# Side-chain swaps in a minibinder against an excisionase-family DNA binding domain

The target is an excisionase-family DNA binding domain from Flavobacterium.

Target sequence: MKPFTFEDLPNILGTLSLRVENIERLLKEIQNRSPEDEDAGLMTIIEASKLIRLSVATIYSKVCRNEIPVSKQGKQLYFLRSELLDWIKAGRIKTISELQTEVDQKCKNRD

Starting binder sequence: SEYYPMSEEEIFEYANDVMMAIIDGEASLATLRRAIRRLEVQDSEEAKEFAAALREEYEEKLAAQ

Computed backbone of the complex, before any changes:
């Protein structure tokens, strides 16, 4: 590999600048990849319907009643994936075993 | 006419507009009745689901008068 000369610097700097710009462009394209690669990305109502397996009509009904996490901007509804998953978890129905444990804990308190 | 056949895309767009009007507080009882009638006559499960959701909103709005 031969050493760089001073006369090579303008061409080398121009080439590096272009390569940096291309790398920046490619990184932005990767960041804008399919929503399937984003855990906390915004979703449309159709995407939310697929994620939580409720019909679009059911989701609209819940939005009208303020029963589901959603953001509204003008005429568009956006759902954050992490909030929908947390919302599903919050609707968990306790098992009989879990309810019995809670009763036992209350009965064991001596103070 | 109120009973013309709608494509699946037309059903979604119409239902979306009506539901957004409900969310914005701009849907009258007359608007809800019209939307329910238009969607119930469609040969589409999606349209029937939207109509059922609208009937719930209609009944709540009627009860709140």
């Amino acid at each position: 590999m031969k050493p760089f000369t001073f006369e090579d610097l303008p061409n080398i700097l121009g080439t590096l600048s272009l390569r940096v710009e291309n790398i920046e462009r490619l990184l932005k394209e990767i960041q804008n990849r399919s929503p399937e690669d984003e855990d906390a990305g915004l979703m449309t109502i159709i995407e939310a319907s697929k994620l939580i397996r409720l019909s679009v009509a059911t989701i609209y009904s819940k939005v009208c009643r303020n029963e589901i996490p959603v953001s509204k901007q003008g005429k568009q509804l956006y759902f954050l994936r992490s909030e929908l998953l947390d919302w599903i978890k919050a609707g968990r129905i306790k098992t009989i075993s879990e309810l019995q444990t809670e009763v036992d804990q209350k009965c064991k308190n001596r103070d | 006419s109120e009973y013309y056949p709608m494509s699946e895309e037309e059903i979604f767009e119409y239902a979306n507009d009506v539901m957004m009007a409900i969310i914005d507080g701009e849907a009258s009882l007359a608007t809800l009745r019209r939307a329910i009638r238009r969607l119930e006559v469609q040969d589409s499960e999606e349209a029937k689901e939207f109509a059922a959701a609208l009937r719930e909103e209609y009944e709540e709005k009627l009860a709140a008068q």

All structures and binding changes described here are computational predictions, not experimental observations.

## E49F

The first variant, E49F in binder helix 3, ranks lower than the starting design, which remains the parent. E49 only grazes target S55 and A57, and F49 keeps just a slight touch on A57. The swap probably places a large hydrophobic ring where the target offers little to bury it.

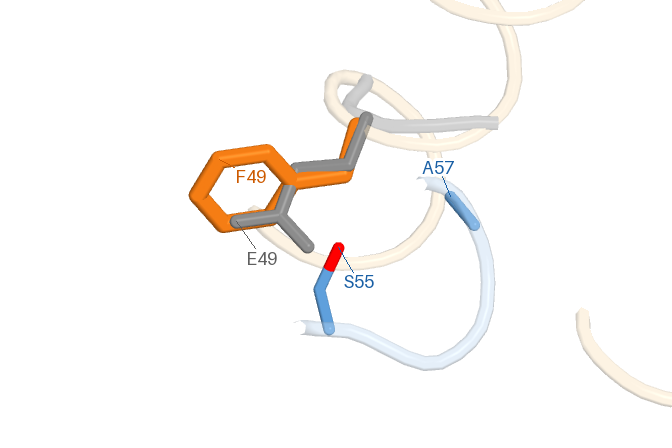
E49F beside target S55 and A57, with the old side chain in gray, the new one in orange and target residues in blue. Only one of the repeated predictions is pictured each time, with dashes for its possible hydrogen bonds; the description keeps to bonds found in a majority of the models.

## D24A

In helix 1, D24A is disfavored by the calculation and is dropped. The binder's aspartate forms salt bridges with target K72 and K75, whereas alanine scarcely reaches K72. The likely cost is the loss of a negative charge that complements these neighboring lysines.

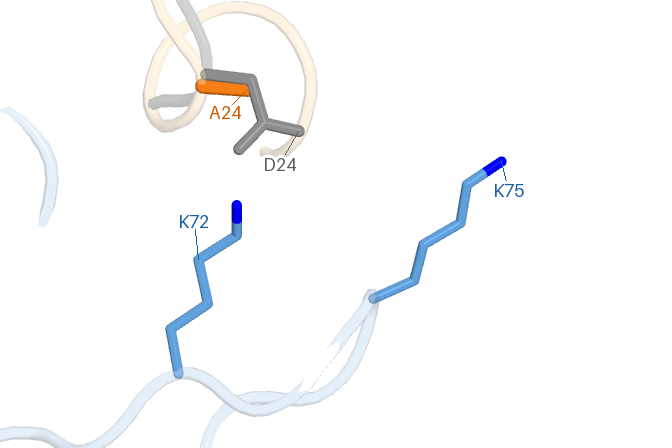
D24A with target K72 and K75.

## N16H

N16H, also in helix 1, outperforms the starting design in silico and becomes the parent. Like asparagine, histidine lies against target Y60 and hydrogen bonds to it, but it also bonds to the backbone of target K75. Elsewhere, binder F12 gains contact with target I45, while binder I23 loses contact with Y60.

An imidazole offers a flat face for packing along with ring nitrogens for hydrogen bonding. The predicted gain plausibly comes from adding a backbone link while preserving the interactions with Y60.

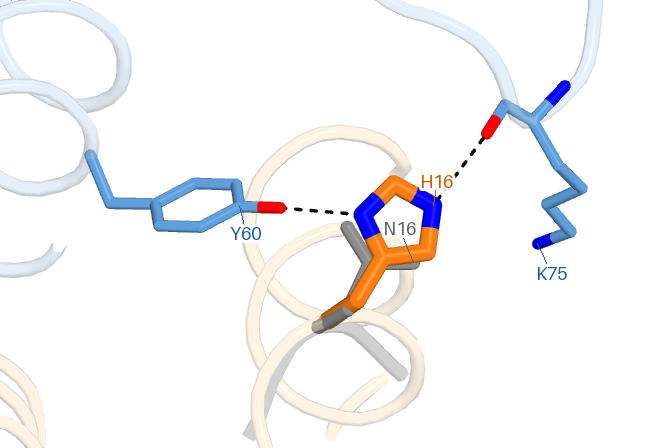
N16H with target Y60 and K75.

## F12L

The helix 1 swap F12L is predicted to be neutral and is not carried forward. F12 rests against target I45 and I46, while the smaller leucine makes no consistent contact with the target. This hydrophobic contact looks useful in the structure, yet it appears to contribute little.

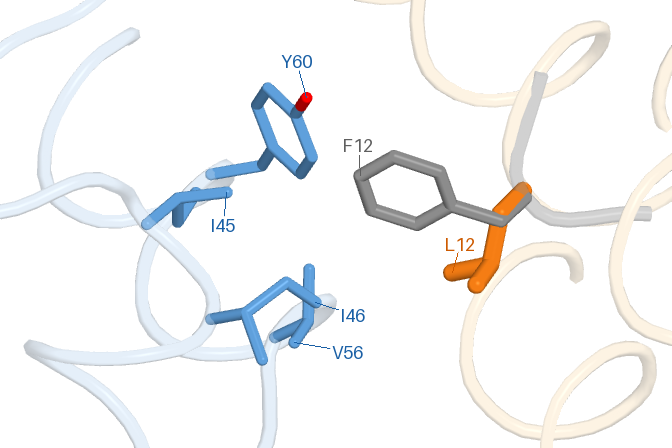
F12L with target I45, I46, V56 and Y60.

## F50W

With F50W in helix 3, the variant scores far below the parent. Either ring covers target V56, A57 and Y60, so the visible differences lie elsewhere. Binder H16 loses its bond to the target K75 backbone, and binder F12 loses target I45. In exchange, binder I23 regains Y60 and binder E49 hydrogen bonds to target S55. The bulkier indole may shift how the binder sits, at the expense of contacts made by helix 1.

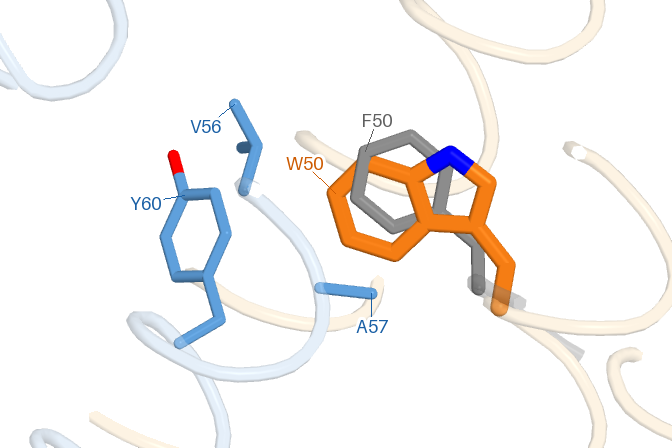
F50W with target V56, A57 and Y60.

## Y4P

Y4P, in a loop near the binder's N terminus, ranks level with the parent and is not kept. Neither tyrosine nor proline holds a contact with the target. Proline restricts the backbone, but a loop away from the interface can apparently accommodate it.

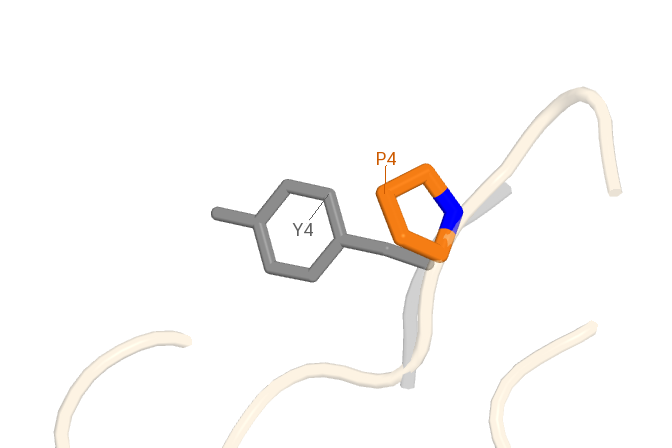
Y4P, with no target residue near enough to be drawn.

## E49F in the N16H background

Tried on the parent carrying H16, E49F is strongly disfavored by the calculation. As before, glutamate skims target S55 and A57, and phenylalanine skims only A57. A poorly buried ring remains a reasonable explanation, although these contacts do not show why the penalty is larger here.

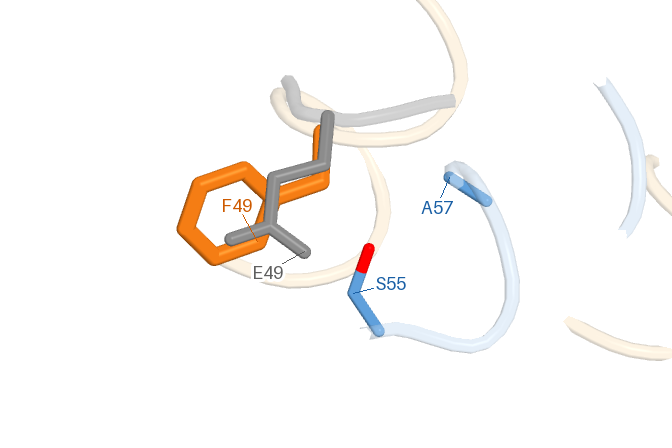
E49F with target S55 and A57.

## E56V

The calculation is indifferent to E56V in helix 3, so the parent stands. Binder E56 forms a salt bridge with target R65, which valine only brushes. Binder E57 and E60 also pair with that arginine and may make the charge at position 56 dispensable.

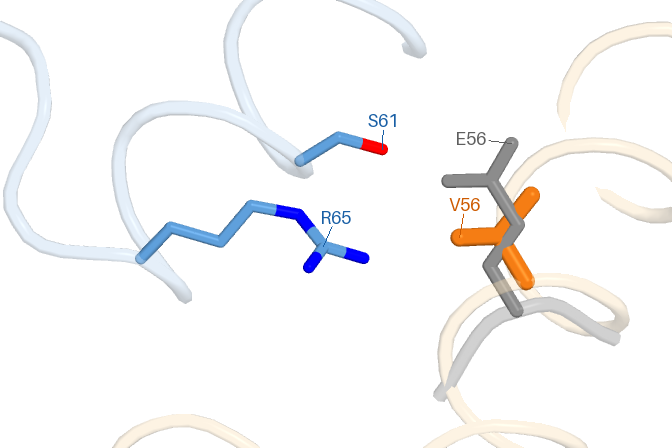
E56V with target S61 and R65.

## E56R

Reversing the same charge with E56R leaves the ranking about where it was, and E56 is retained. The salt bridge gives way to glancing contacts with target S61 and R65. A positive charge near R65 might be expected to repel it, but the long, flexible side chain can perhaps keep its charged tip away.

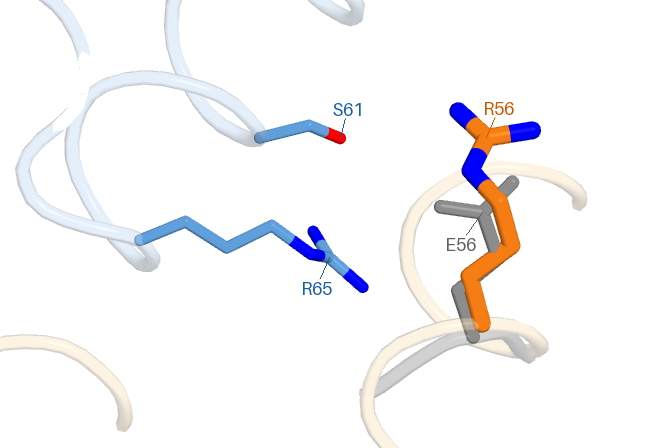
E56R with target S61 and R65.

## E57K

One residue along helix 3, E57K is predicted to be deleterious. Binder E57 both lies against target C64 and forms a salt bridge with target R65, while lysine keeps no stable hold on the target. The contrast with E56R suggests that acids sharing a partner need not be equally valuable. E57 may matter more because it supplies packing as well as charge, though this swap does not separate those roles.

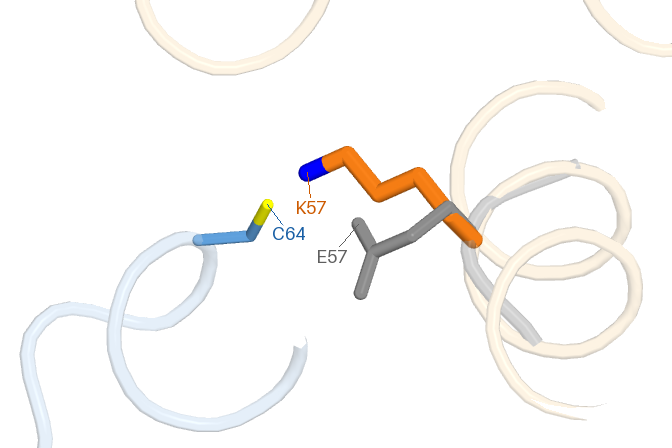
E57K near target C64, with the old binder laid onto the new pose.

## F50M

F50M scores about the same as the parent, which keeps its phenylalanine. Methionine maintains contact with target A57 and Y60 but gives up target V56, and binder M20 loses its packing against target K72. Taken with F50W, this suggests that the site needs no aromatic ring and accepts a flexible hydrophobic chain more readily than extra bulk.

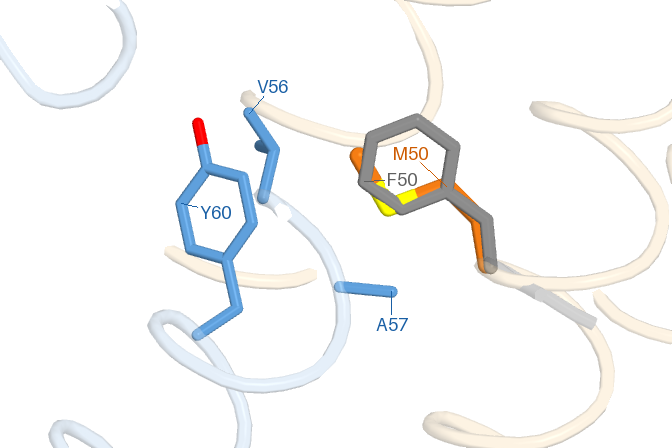
F50M with target V56, A57 and Y60.

## I22F

The helix 1 variant I22F underperforms in silico. Both side chains sit against target C64, and the variant even adds packing between binder A53 and target A57. The contacts do not explain the decline. One possibility is that the rigid ring fits the available space less well than isoleucine.

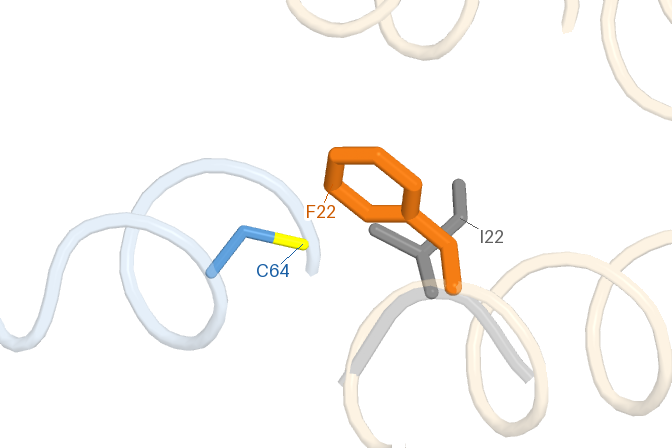
I22F with target C64.

## E49N

E49N is predicted to be neutral, leaving the parent unchanged. Asparagine makes the same marginal contacts with target S55 and A57 as glutamate. The negative charge therefore seems unnecessary, which points to the size or hydrophobicity of phenylalanine as the trouble with E49F.

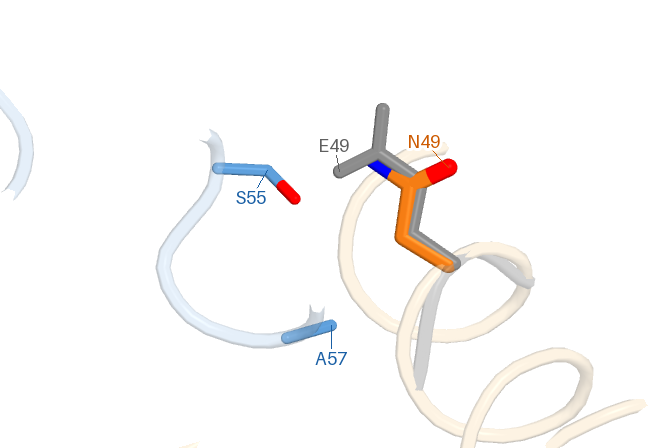
E49N near target S55 and A57, with the old binder laid onto the new pose.

## A53G

A53G, in helix 3, ranks lower than the parent. Alanine lightly touches target A57 and S61, and glycine retains only the touch on S61. Binder E57 also loses its packing against target C64, while binder E49 gains a hydrogen bond to target S55. Glycine is a poor helix former, so the swap may loosen the segment that presents E57 as well as removing a methyl group from the interface.

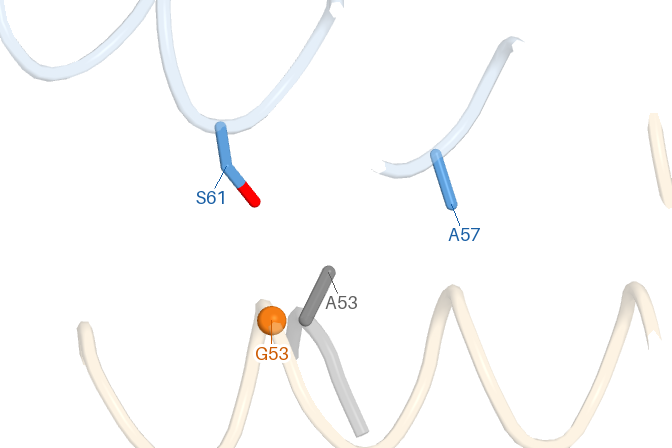
A53G with target A57 and S61.

## E49Q

The calculation neither favors nor disfavors E49Q, and the swap is not adopted. Glutamine, like glutamate, sits at the fringe of target S55 and A57. It keeps nearly the same shape without the charge, supporting the view that an uncharged polar residue serves equally well here.

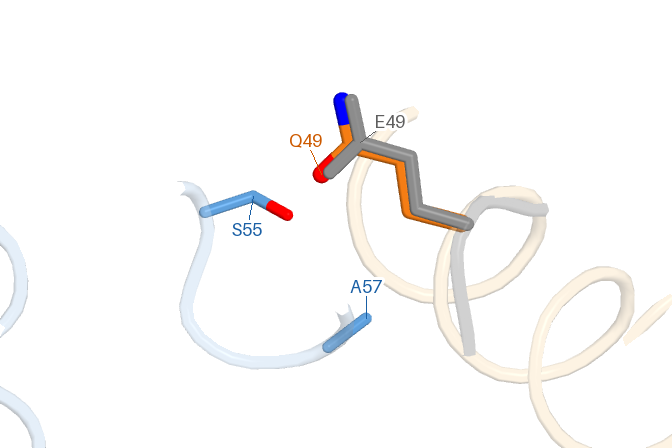
E49Q with target S55 and A57.

## E56A

Shortening the side chain with E56A gives a variant on a par with the parent, which stays in place. The salt bridge to target R65 dwindles to a faint contact. Since valine, arginine and alanine are all tolerated, this particular bridge seems to add little to predicted binding.

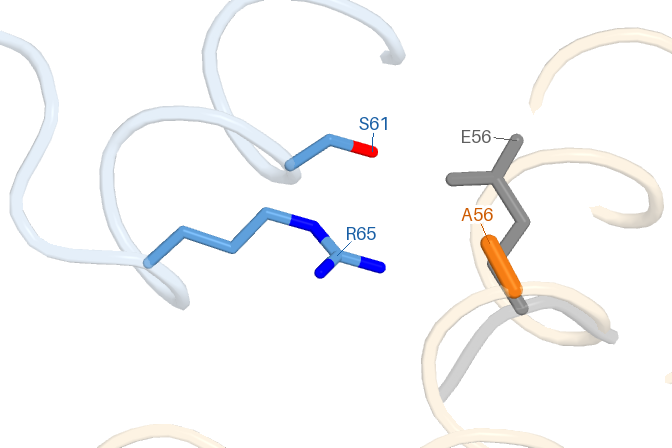
E56A with target S61 and R65.

## M20E

M20E, in helix 1, is predicted to be strongly deleterious. In the parent, methionine nestles against target K72, K75 and L77. The variant cannot be placed reliably on the target, so its contacts are unknown.

An acid might seem a good match for the lysines, but lysine has a long hydrocarbon stem beneath its charge. Together with L77, those stems probably form a nonpolar surface, where a carboxylate would pay heavily for shedding water.

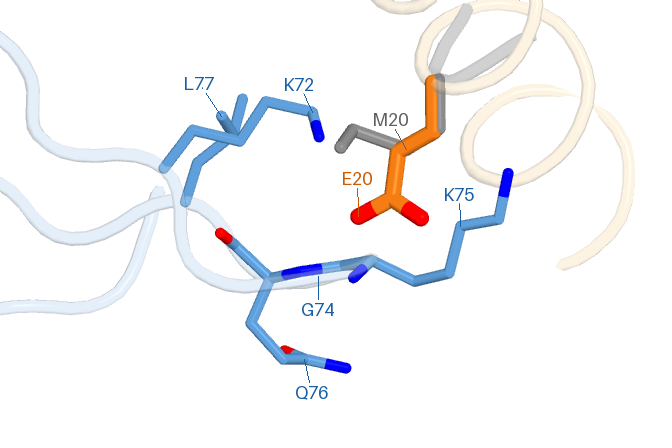
M20E near target K72, G74, K75, Q76 and L77, with the variant laid onto the earlier design's pose.

## M20Q

The uncharged swap M20Q scores far below the parent. Glutamine stays against target K75 and hydrogen bonds to its backbone, but lacks methionine's packing with target K72 and L77. Binder I23 regains contact with target Y60. Because an amide and an acid both fare badly, the position seems to need hydrophobic character, for which a new hydrogen bond does not compensate.

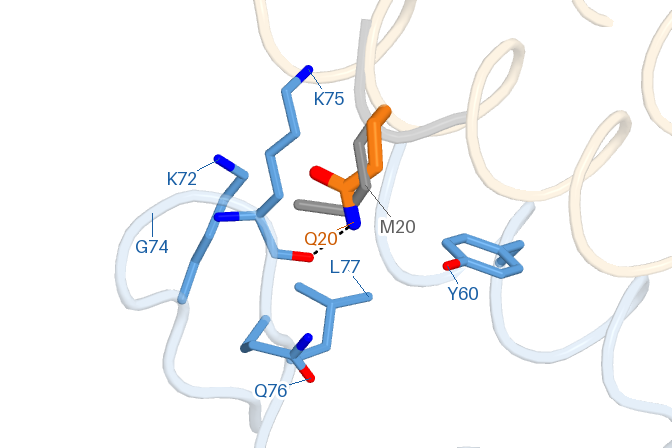
M20Q with target Y60, K72, G74, K75, Q76 and L77.

## M19F

M19F, in helix 1, is favored by the calculation and is carried forward. Methionine and phenylalanine both lie against target Y60, so no new partner accounts for the gain. The phenyl ring may offer tyrosine a better aromatic fit, with less flexibility to lose when the complex forms.

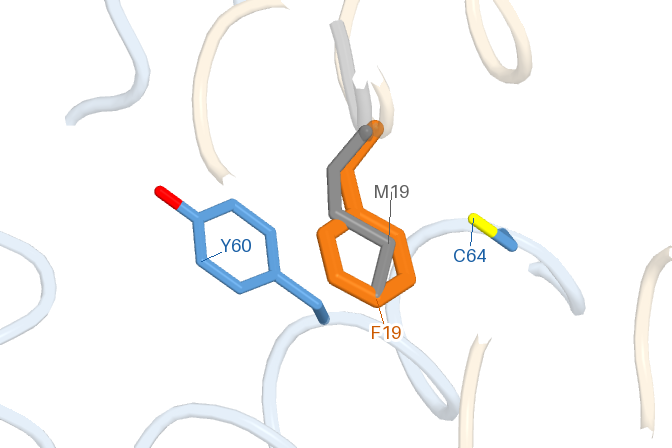
M19F with target Y60 and C64.

## N16H/M19F and what the target wants

The best design overall is N16H/M19F. It ranks far higher than the starting design, and its interface is predicted with confidence.

Final binder sequence: SEYYPMSEEEIFEYAHDVFMAIIDGEASLATLRRAIRRLEVQDSEEAKEFAAALREEYEEKLAAQ

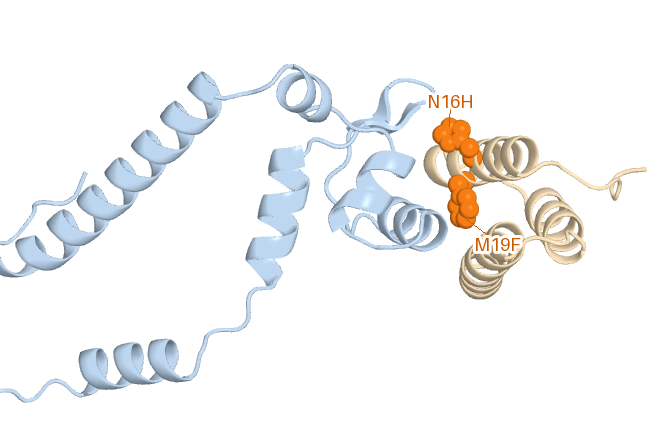
The whole final complex, with the target in pale blue, the binder in pale orange and the side chains changed by N16H/M19F as orange spheres.

The predictions favor a binder that gathers side chains from helices 1 and 3 around target Y60. Histidine at binder position 16 links that tyrosine to the target K75 backbone, and phenylalanine is preferred to methionine at 19. Position 50 suits a hydrophobic residue of moderate bulk, either phenylalanine or methionine. Nearby, the calculation favors methionine at 20, against target K72, K75 and L77, and isoleucine over phenylalanine at 22, against target C64. Binder I23 also meets target V63, C64 and K72, but its importance is untested.

Around this core, the predictions favor well-placed acids: binder D24 facing target K72 and K75, and binder E57 facing target C64 and R65. In the final model, binder E26 pairs with K75 and binder E60 with R65, though no swap probes either. Binder positions 4, 12 and 56 tolerate the swaps tried, and position 49 accepts a polar amide as readily as an acid.

The changes to avoid in the binder, according to the calculation, are above all a polar or acidic residue at 20, tryptophan at 50 and phenylalanine at 49. It also disfavors removing the acid at 24, reversing the charge at 57, enlarging 22 to phenylalanine and placing glycine in the helix at 53.